Side-chain changes in a nanobody designed against bacterial LolA

The target was the bacterial cell envelope biogenesis protein LolA: MKHLYILLLSFSLSFASFDKIDSFDASFTQSVTDDKGKTLTYKGHISASKPQNALWSYKEPIQKDVFINSHQVIIVEPEIEQVIIRSIGSSLDFFNMIKNAKEIKKGTYEANFENKIFTITTSEEIIESISYIDEFENRVKIVFESQVQNKDINQEIFIPKYPLDFDIIRD

The starting nanobody, numbered sequentially along its chain, was: EVQLVESGGGLVQAGGSLGLSCSASGLTSSNHSMGWYRQAPGKQREFVARISSKDRTVYADTVKGRFTISRDNAKNTVYLQMNSLKPEDTAVYYCSSYSLRYPNYWGQGTLVTVSS

Structure prediction before any mutation:
Amino acid sequence: MKHLYILLLSFSLSFASFDKIDSFDASFTQSVTDDKGKTLTYKGHISASKPQNALWSYKEPIQKDVFINSHQVIIVEPEIEQVIIRSIGSSLDFFNMIKNAKEIKKGTYEANFENKIFTITTSEEIIESISYIDEFENRVKIVFESQVQNKDINQEIFIPKYPLDFDIIRD
Amino acid sequence: EVQLVESGGGLVQAGGSLGLSCSASGLTSSNHSMGWYRQAPGKQREFVARISSKDRTVYADTVKGRFTISRDNAKNTVYLQMNSLKPEDTAVYYCSSYSLRYPNYWGQGTLVTVSS
Repeated sequence: MKHLYILLLSFSLSFASFDKIDSFDASFTQSVTDDKGKTLTYKGHISASKPQNALWSYKEPIQKDVFINSHQVIIVEPEIEQVIIRSIGSSLDFFNMIKNAKEIKKGTYEANFENKIFTITTSEEIIESISYIDEFENRVKIVFESQVQNKDINQEIFIPKYPLDFDIIRD
Repeated sequence: EVQLVESGGGLVQAGGSLGLSCSASGLTSSNHSMGWYRQAPGKQREFVARISSKDRTVYADTVKGRFTISRDNAKNTVYLQMNSLKPEDTAVYYCSSYSLRYPNYWGQGTLVTVSS
């Protein structure tokens, strides 16, 4: 008789893990490892604000800005004077990576979004890392540092700005 | 399927020159740029050079002024001309293709050895 009540309680706690994060600002290190075990490392800064705005500003090895909103991804690469505009970018949205996350063990969560599994690690309410397999079967891991949650973010940073003579590719 | 095949690697003395080629097949309009990376033993794969579909180029600081990336669209081939080679340039060199924010396709690599 007691085991039935424990099951019901467990189920009801799984739906609210990260709902209190309305904005996220952090430095990141991103590792992308291919199926042959070769790793590329990137460094940059993320700013994200609900409902669905994110800017991933890559600094190393090459400068680029990845703007994500609810219906498109815009990648600005100043050094090659290129802009890529794509209508689908949901898997790159920070809030979709953590939406409906369930704790699978202490400090480790799983979230599902559009048939991708995101593994989130935490320490004392701080998101330490997010990892997943991308559409090219690369293992992606993103480690955050200097994180600030729920600060006011100037929403103008989410507006892409680039010279008019850049090569604009609509993909 | 995108396929990339590197060639032109070999042994060269310091101060020498070597030209690499990357033959590409299966590229689509979603492949927006091409690049070269390298990996020395015990090190991570590192960026060398990138070229856009409009022949805009960017280089790693360690190779700027010595290496030149170019392409021949008629042959679907990307080149890396390496001049003033140093022992530190010893690595397996990889051709890559980009469709989004980082390289998505890779060749098998070609070994370049620079002897002192």

All structures and outcomes described here were computed from models of the binding interface, not measured.

Round 1 put arginine in place of the nanobody's Ser52 and glutamate in place of Asn104. Predicted binding was greatly reduced relative to the starting design, which remained the template (the best design so far). The nanobody docked differently, with Arg52 hydrogen bonding to the backbone of target Ile80 and Glu81. Glu104 gave up the packing on target Phe136 for a salt bridge with Lys64, but lay near Glu77, where like charges may have repelled.

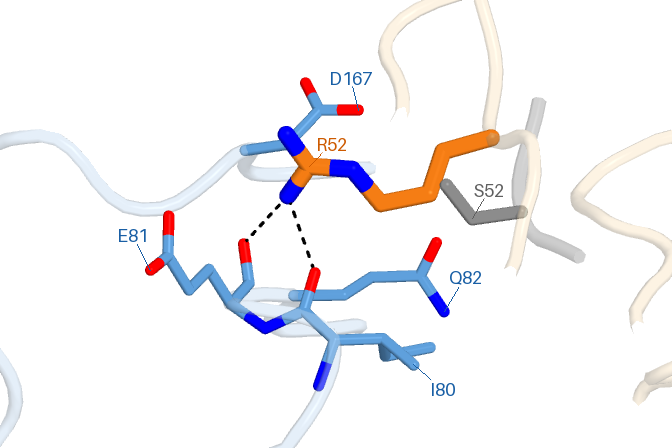
Arginine in place of Ser52 near target Ile80 and Glu81, with the old side chain gray, the new one orange and target residues blue. These views use one predicted model apiece and draw its polar contacts as dashes; only those that persist from model to model count as bonds in the text.

Round 2 tested asparagine in place of His32 and tyrosine in place of Pro103, a pair disfavored by the calculation. The binding orientation changed. His32 had touched target Gln82, Ile84 and Ile169, whereas Asn32 held no lasting contact. Tyr103 reached target Tyr42, Asp134 and Asn138 but abandoned Leu40, on which the proline had rested.

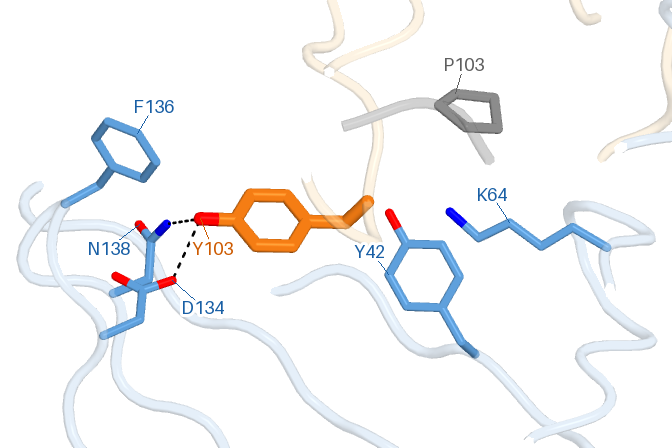
Tyrosine in place of Pro103 near target Tyr42, Asp134 and Asn138, with the earlier nanobody superimposed on the new pose.

In round 3, asparagine in place of Ser52 and valine in place of Tyr102 gave a predicted loss. Asn52 traded packing on target Ile80 for a hydrogen bond to Asp167. Val102 lay against target Ile75, away from the tyrosine's partners Val32, Tyr42 and Asp134. The nanobody shifted, and its framework lost contacts with target Lys38, Leu40 and Thr41.

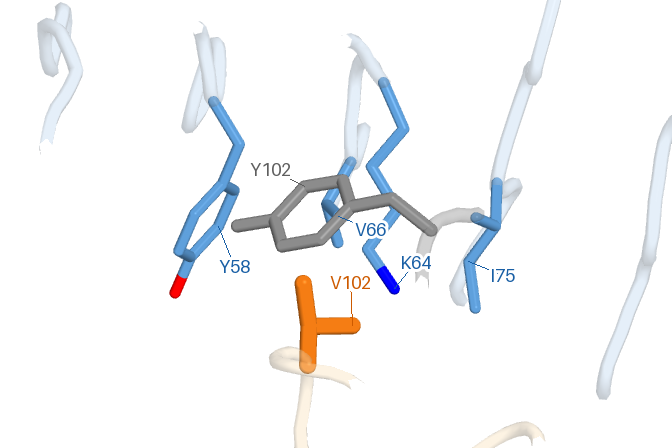
Valine in place of Tyr102 near target Tyr58 and Ile75, with the earlier nanobody superimposed on the new pose.

Methionine in place of Arg50 and serine in place of Pro103, in round 4, were predicted to diminish binding sharply. The complex could not be modelled reliably. Neutral methionine could not reproduce the arginine's salt bridge with target Glu77, and serine offered less nonpolar surface for target Leu40, so either change may have contributed.

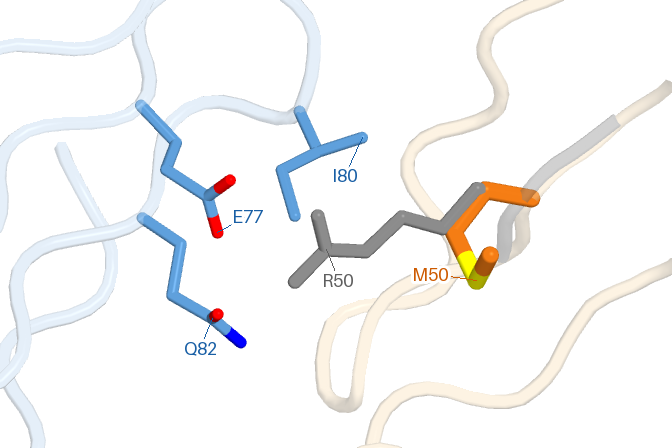
Methionine in place of Arg50, superimposed on the template's pose beside target Glu77, Ile80 and Gln82.

Round 5 combined isoleucine in place of Ser53 with serine in place of Tyr105, for a large predicted loss. Ile53 packed against target Ile169, which the serine had only grazed, but Ser105 lost the tyrosine's contact with target Phe136. The nanobody also moved, giving up framework contacts with target Leu40, Thr41 and Pro61.

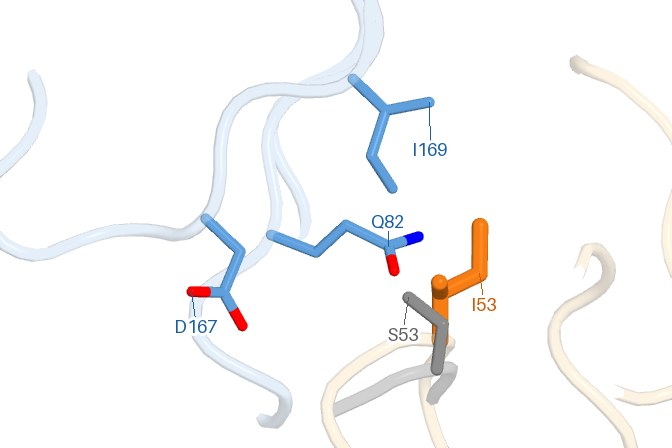
Isoleucine in place of Ser53 near target Gln82, Asp167 and Ile169.

Round 6 introduced glutamine in place of Leu100 and arginine in place of Tyr105, and was expected to reduce affinity. Gln100 exchanged packing on target Ile75 and Arg86 for hydrogen bonds to Arg86 and Glu135 and contact with Phe136. Arg105 scarcely reached Phe136. The new polar bonds may not have made up for the lost nonpolar packing.

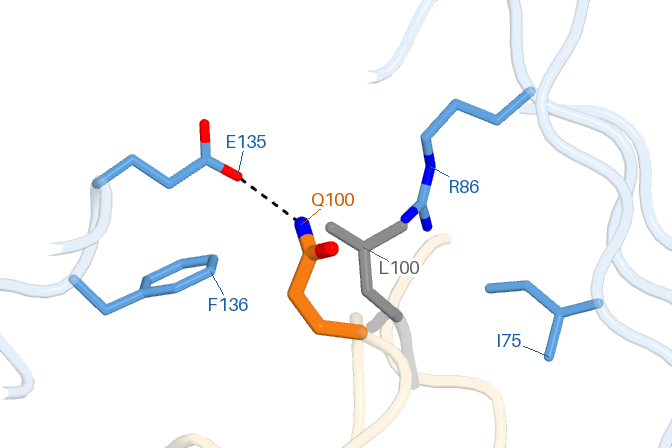
Glutamine in place of Leu100 near target Ile75, Arg86, Glu135 and Phe136.

With leucine in place of Arg50 and asparagine in place of Val58, round 7 greatly reduced predicted binding. No dependable binding arrangement emerged. The changes removed the charge that paired with target Glu77 and put a polar group where valine had rested on target Glu79 and Ile80, both plausible costs.

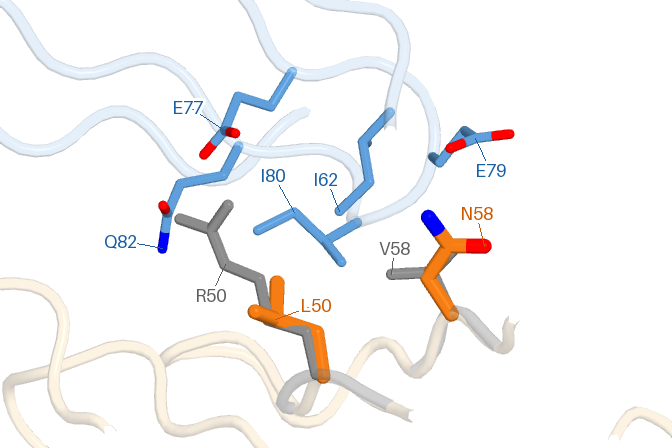
Leucine in place of Arg50 and asparagine in place of Val58, superimposed on the template's pose near target Ile62, Glu77, Glu79 and Ile80.

Round 8, with lysine in place of His32 and aspartate in place of Leu100, was disfavored by the calculation. Asp100 formed a salt bridge with target Arg86 but no longer packed on Ile75, and Lys32 retained none of the histidine's contacts. The nanobody slid, losing framework contacts with target Lys38, Leu40 and Thr41.

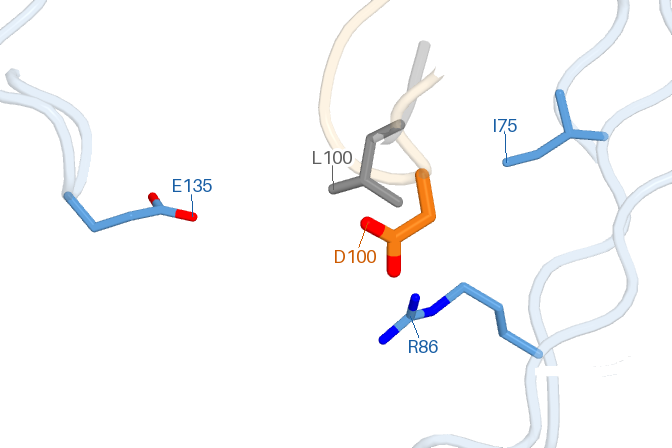
Aspartate in place of Leu100 near target Ile75, Arg86 and Glu135.

Round 9 put glycine in place of Leu100 and alanine in place of Asn104. Predicted binding improved, and this design became the template. Gly100 only brushed target Ile75 and Arg86, where leucine had packed, while Ala104 kept the contact with target Phe136. Framework Gln44 began to pack on target Thr39, and Arg45 made a backbone hydrogen bond to it. Smaller, more flexible CDR3 residues may have let the framework settle, although neither change was tested alone.

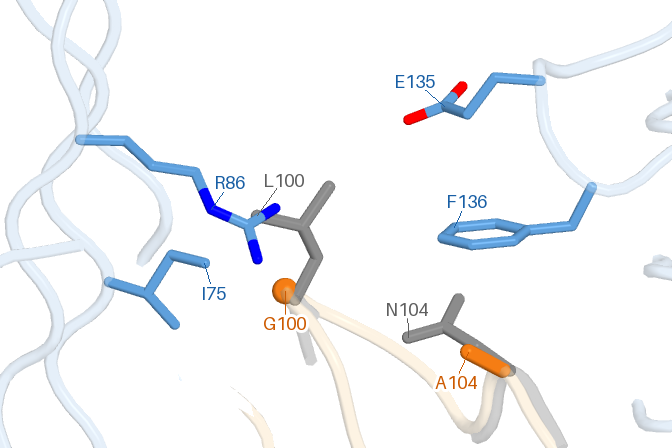
Glycine in place of Leu100 and alanine in place of Asn104 near target Ile75, Arg86 and Phe136.

In round 10, leucine in place of Thr57 and valine in place of Arg101 were predicted to diminish binding. Leu57 lost the threonine's faint contact with target Glu79 and Ile80. Val101 kept the backbone hydrogen bond to target Lys64 and the packing on Val66 and Leu92, adding Ile75, but no longer reached Tyr58. The nanobody shifted, and the new contacts with target Thr39 disappeared.

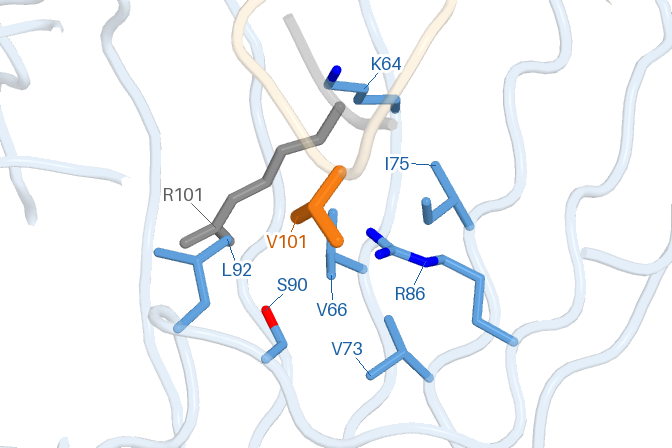
Valine in place of Arg101 near target Lys64, Val66, Ile75 and Leu92.

Leucine in place of Arg101 and phenylalanine in place of Tyr102, in round 11, gave a predicted gain and were carried into the template. Leu101 preserved the backbone hydrogen bond to target Lys64 and packed on Lys64, Val66 and Ile75, giving up Tyr58 and Leu92. Phe102 stayed on target Tyr42 and moved from Val32 to Tyr58. This largely nonpolar patch probably suited the two hydrophobic residues, and Phe102 covered Tyr58, which position 101 had also left in round 10.

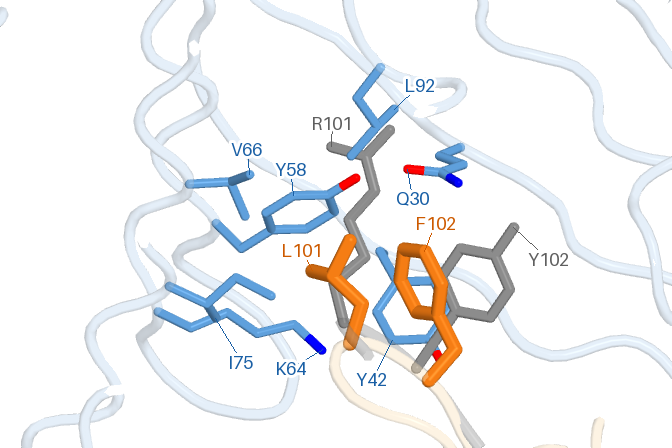
Leucine in place of Arg101 and phenylalanine in place of Tyr102 near target Tyr42, Tyr58, Lys64, Val66 and Ile75.

Round 12 tested aspartate in place of Ser33 and arginine in place of Lys54, and was expected to reduce affinity severely. The nanobody's placement became uncertain. Ser33 had made no persistent contact and Lys54 had rested on target Asp167, so the old contacts explained little, though an added negative charge may have suited this acidic region poorly.

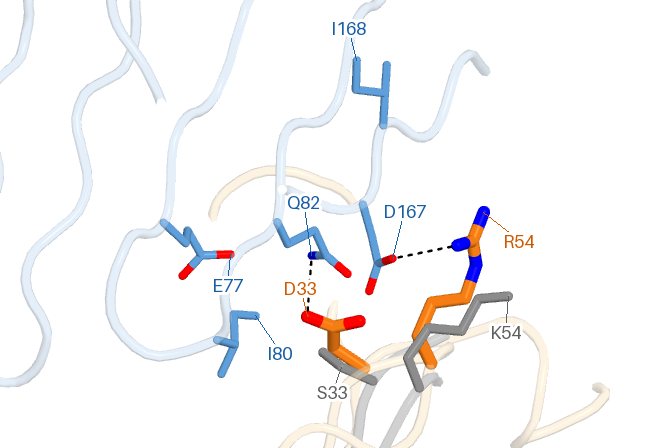
Aspartate in place of Ser33 and arginine in place of Lys54 near target Glu77, Gln82 and Asp167.

Round 13 brought asparagine in place of Arg50 and tryptophan in place of Tyr105, and the calculation strongly disfavored it. Trp105 packed on target Phe136, which the tyrosine by then barely reached. Asn50 still touched target Ile80 but lost the salt bridge with Glu77. The nanobody moved, and framework Arg45 lost its own salt bridge with target Asp34.

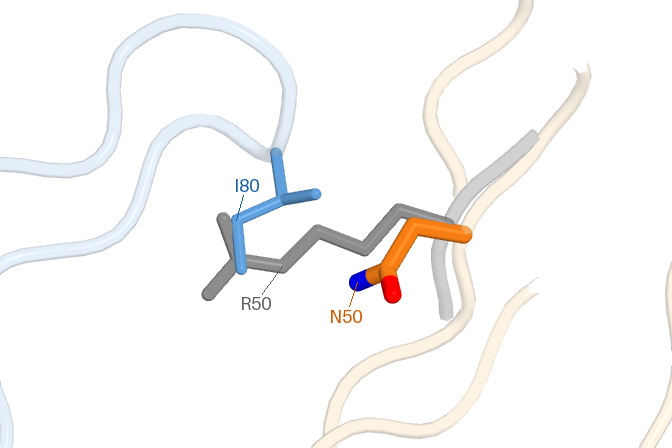
Asparagine in place of Arg50 beside target Ile80, with the earlier nanobody superimposed on the new pose.

Arginine in place of Lys54 and valine in place of Pro103 produced a large predicted loss in round 14. Arg54 rested on target Asp167 as lysine had, but Val103 only skimmed target Leu40. The nanobody's Gln39 lost a hydrogen bond to target Lys38, and Leu101 lost its packing on target Lys64. The proline's rigid ring may have helped to shape CDR3.

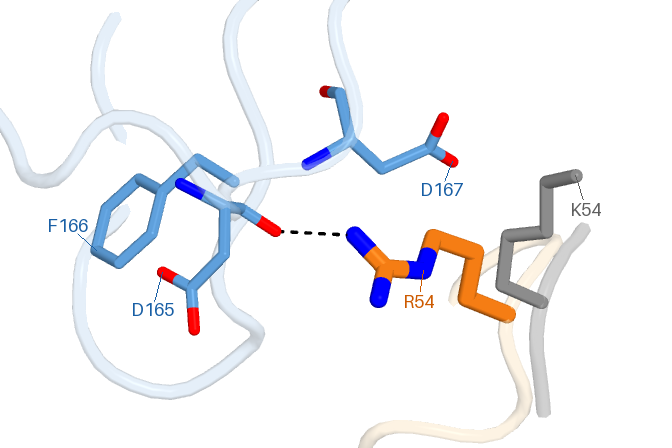
Arginine in place of Lys54 near target Asp165, Phe166 and Asp167.

Round 15 put leucine in place of Ser52 and arginine in place of Val58. Predicted binding fell steeply, and no trustworthy pose was found. Both original residues had packed on target Ile80, and Val58 also on Ile62 and Glu79, so the longer side chains may have crowded a close fit.

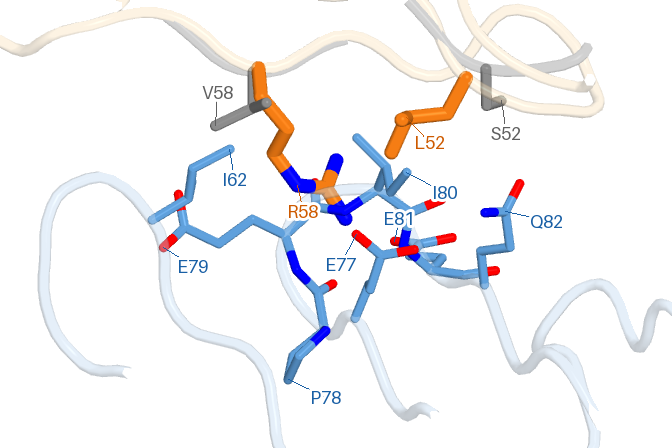
Leucine in place of Ser52 and arginine in place of Val58, superimposed on the template's pose near target Ile62, Glu79 and Ile80.

In round 16, aspartate in place of Asn31 and alanine in place of Gly100 were predicted to diminish binding greatly. Asp31 lost the asparagine's packing on target Ile169, while Ala100, like glycine, made only marginal contact. Bonds from the framework to target Asp34 and Lys38 broke. Repulsion from the target's acidic C-terminal segment or a stiffer CDR3 could have been responsible, but the contacts did not distinguish them.

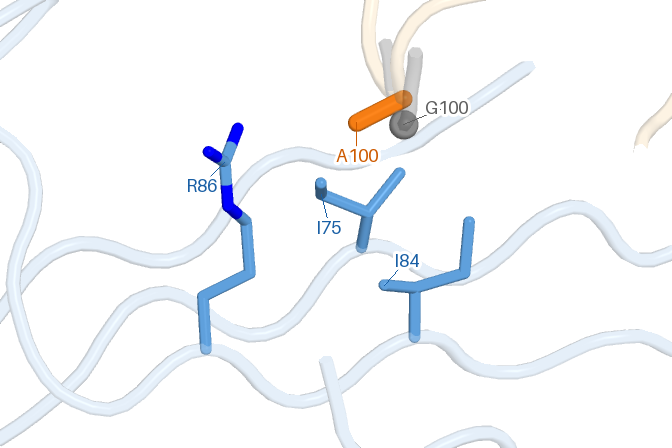
Alanine in place of Gly100 near target Ile75, Ile84 and Arg86.

Round 17 paired lysine in place of Arg50 with arginine in place of Ser53. The pair was expected to enhance affinity and was retained. Lys50 kept the salt bridge with target Glu77 and the packing on Ile80, and added Ile62, although it too lay near the positive Lys64. Where serine had hardly touched target Asp167, Arg53 formed a salt bridge and packed on both Asp167 and Ile169. The nanobody's Ser33 also gained a hydrogen bond to target Gln82. Charge complementarity probably helped, though the two contributions were not separated.

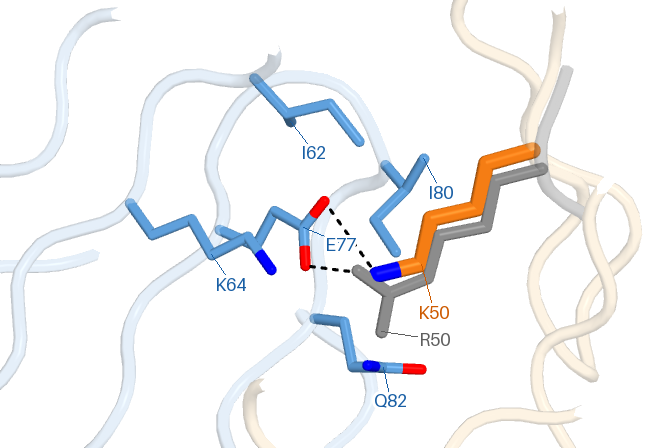
Lysine in place of Arg50 near target Ile62, Lys64, Glu77 and Ile80.

The round 17 design was the best overall, with a confidently modelled interface and a large predicted gain over the start. It carried Lys50, Arg53, Gly100, Leu101, Phe102 and Ala104 in the sequence: EVQLVESGGGLVQAGGSLGLSCSASGLTSSNHSMGWYRQAPGKQREFVAKISRKDRTVYADTVKGRFTISRDNAKNTVYLQMNSLKPEDTAVYYCSSYSGLFPAYWGQGTLVTVSS

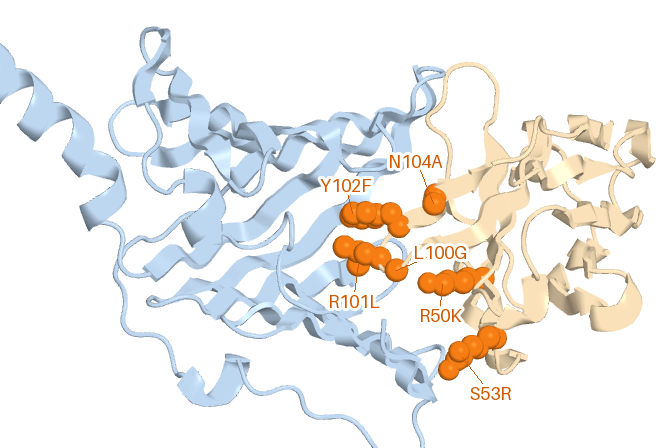
The final complex, with the target pale blue, the nanobody pale orange and side chains that differ from the start as orange spheres.

Against LolA, the predictions favored a positively charged CDR2, with positions 50, 53 and 56 pairing with target Glu77, Asp167 and Glu81, and compact Ser52 and Val58 against target Ile80. In CDR3 they favored leucine at 101 on target Val66 and Ile75, an aromatic ring at 102 on target Tyr42 and Tyr58, proline at 103 on target Leu40, and the small residues Gly100 and Ala104. The framework also carried the interface, with Tyr37, Arg45 and Trp106 on target Leu40, Phe47 on target Pro61 and Ile62, and Arg45 paired with target Asp34.

The calculations disfavored designs with a neutral residue at 50, larger residues at 52, arginine at 54, aspartate at 31 or 33, or replacements for His32, Val58, Pro103 or Tyr105, as well as new local contacts that came with a displaced framework. Because every change was made in a pair, these preferences remained inferences about individual positions.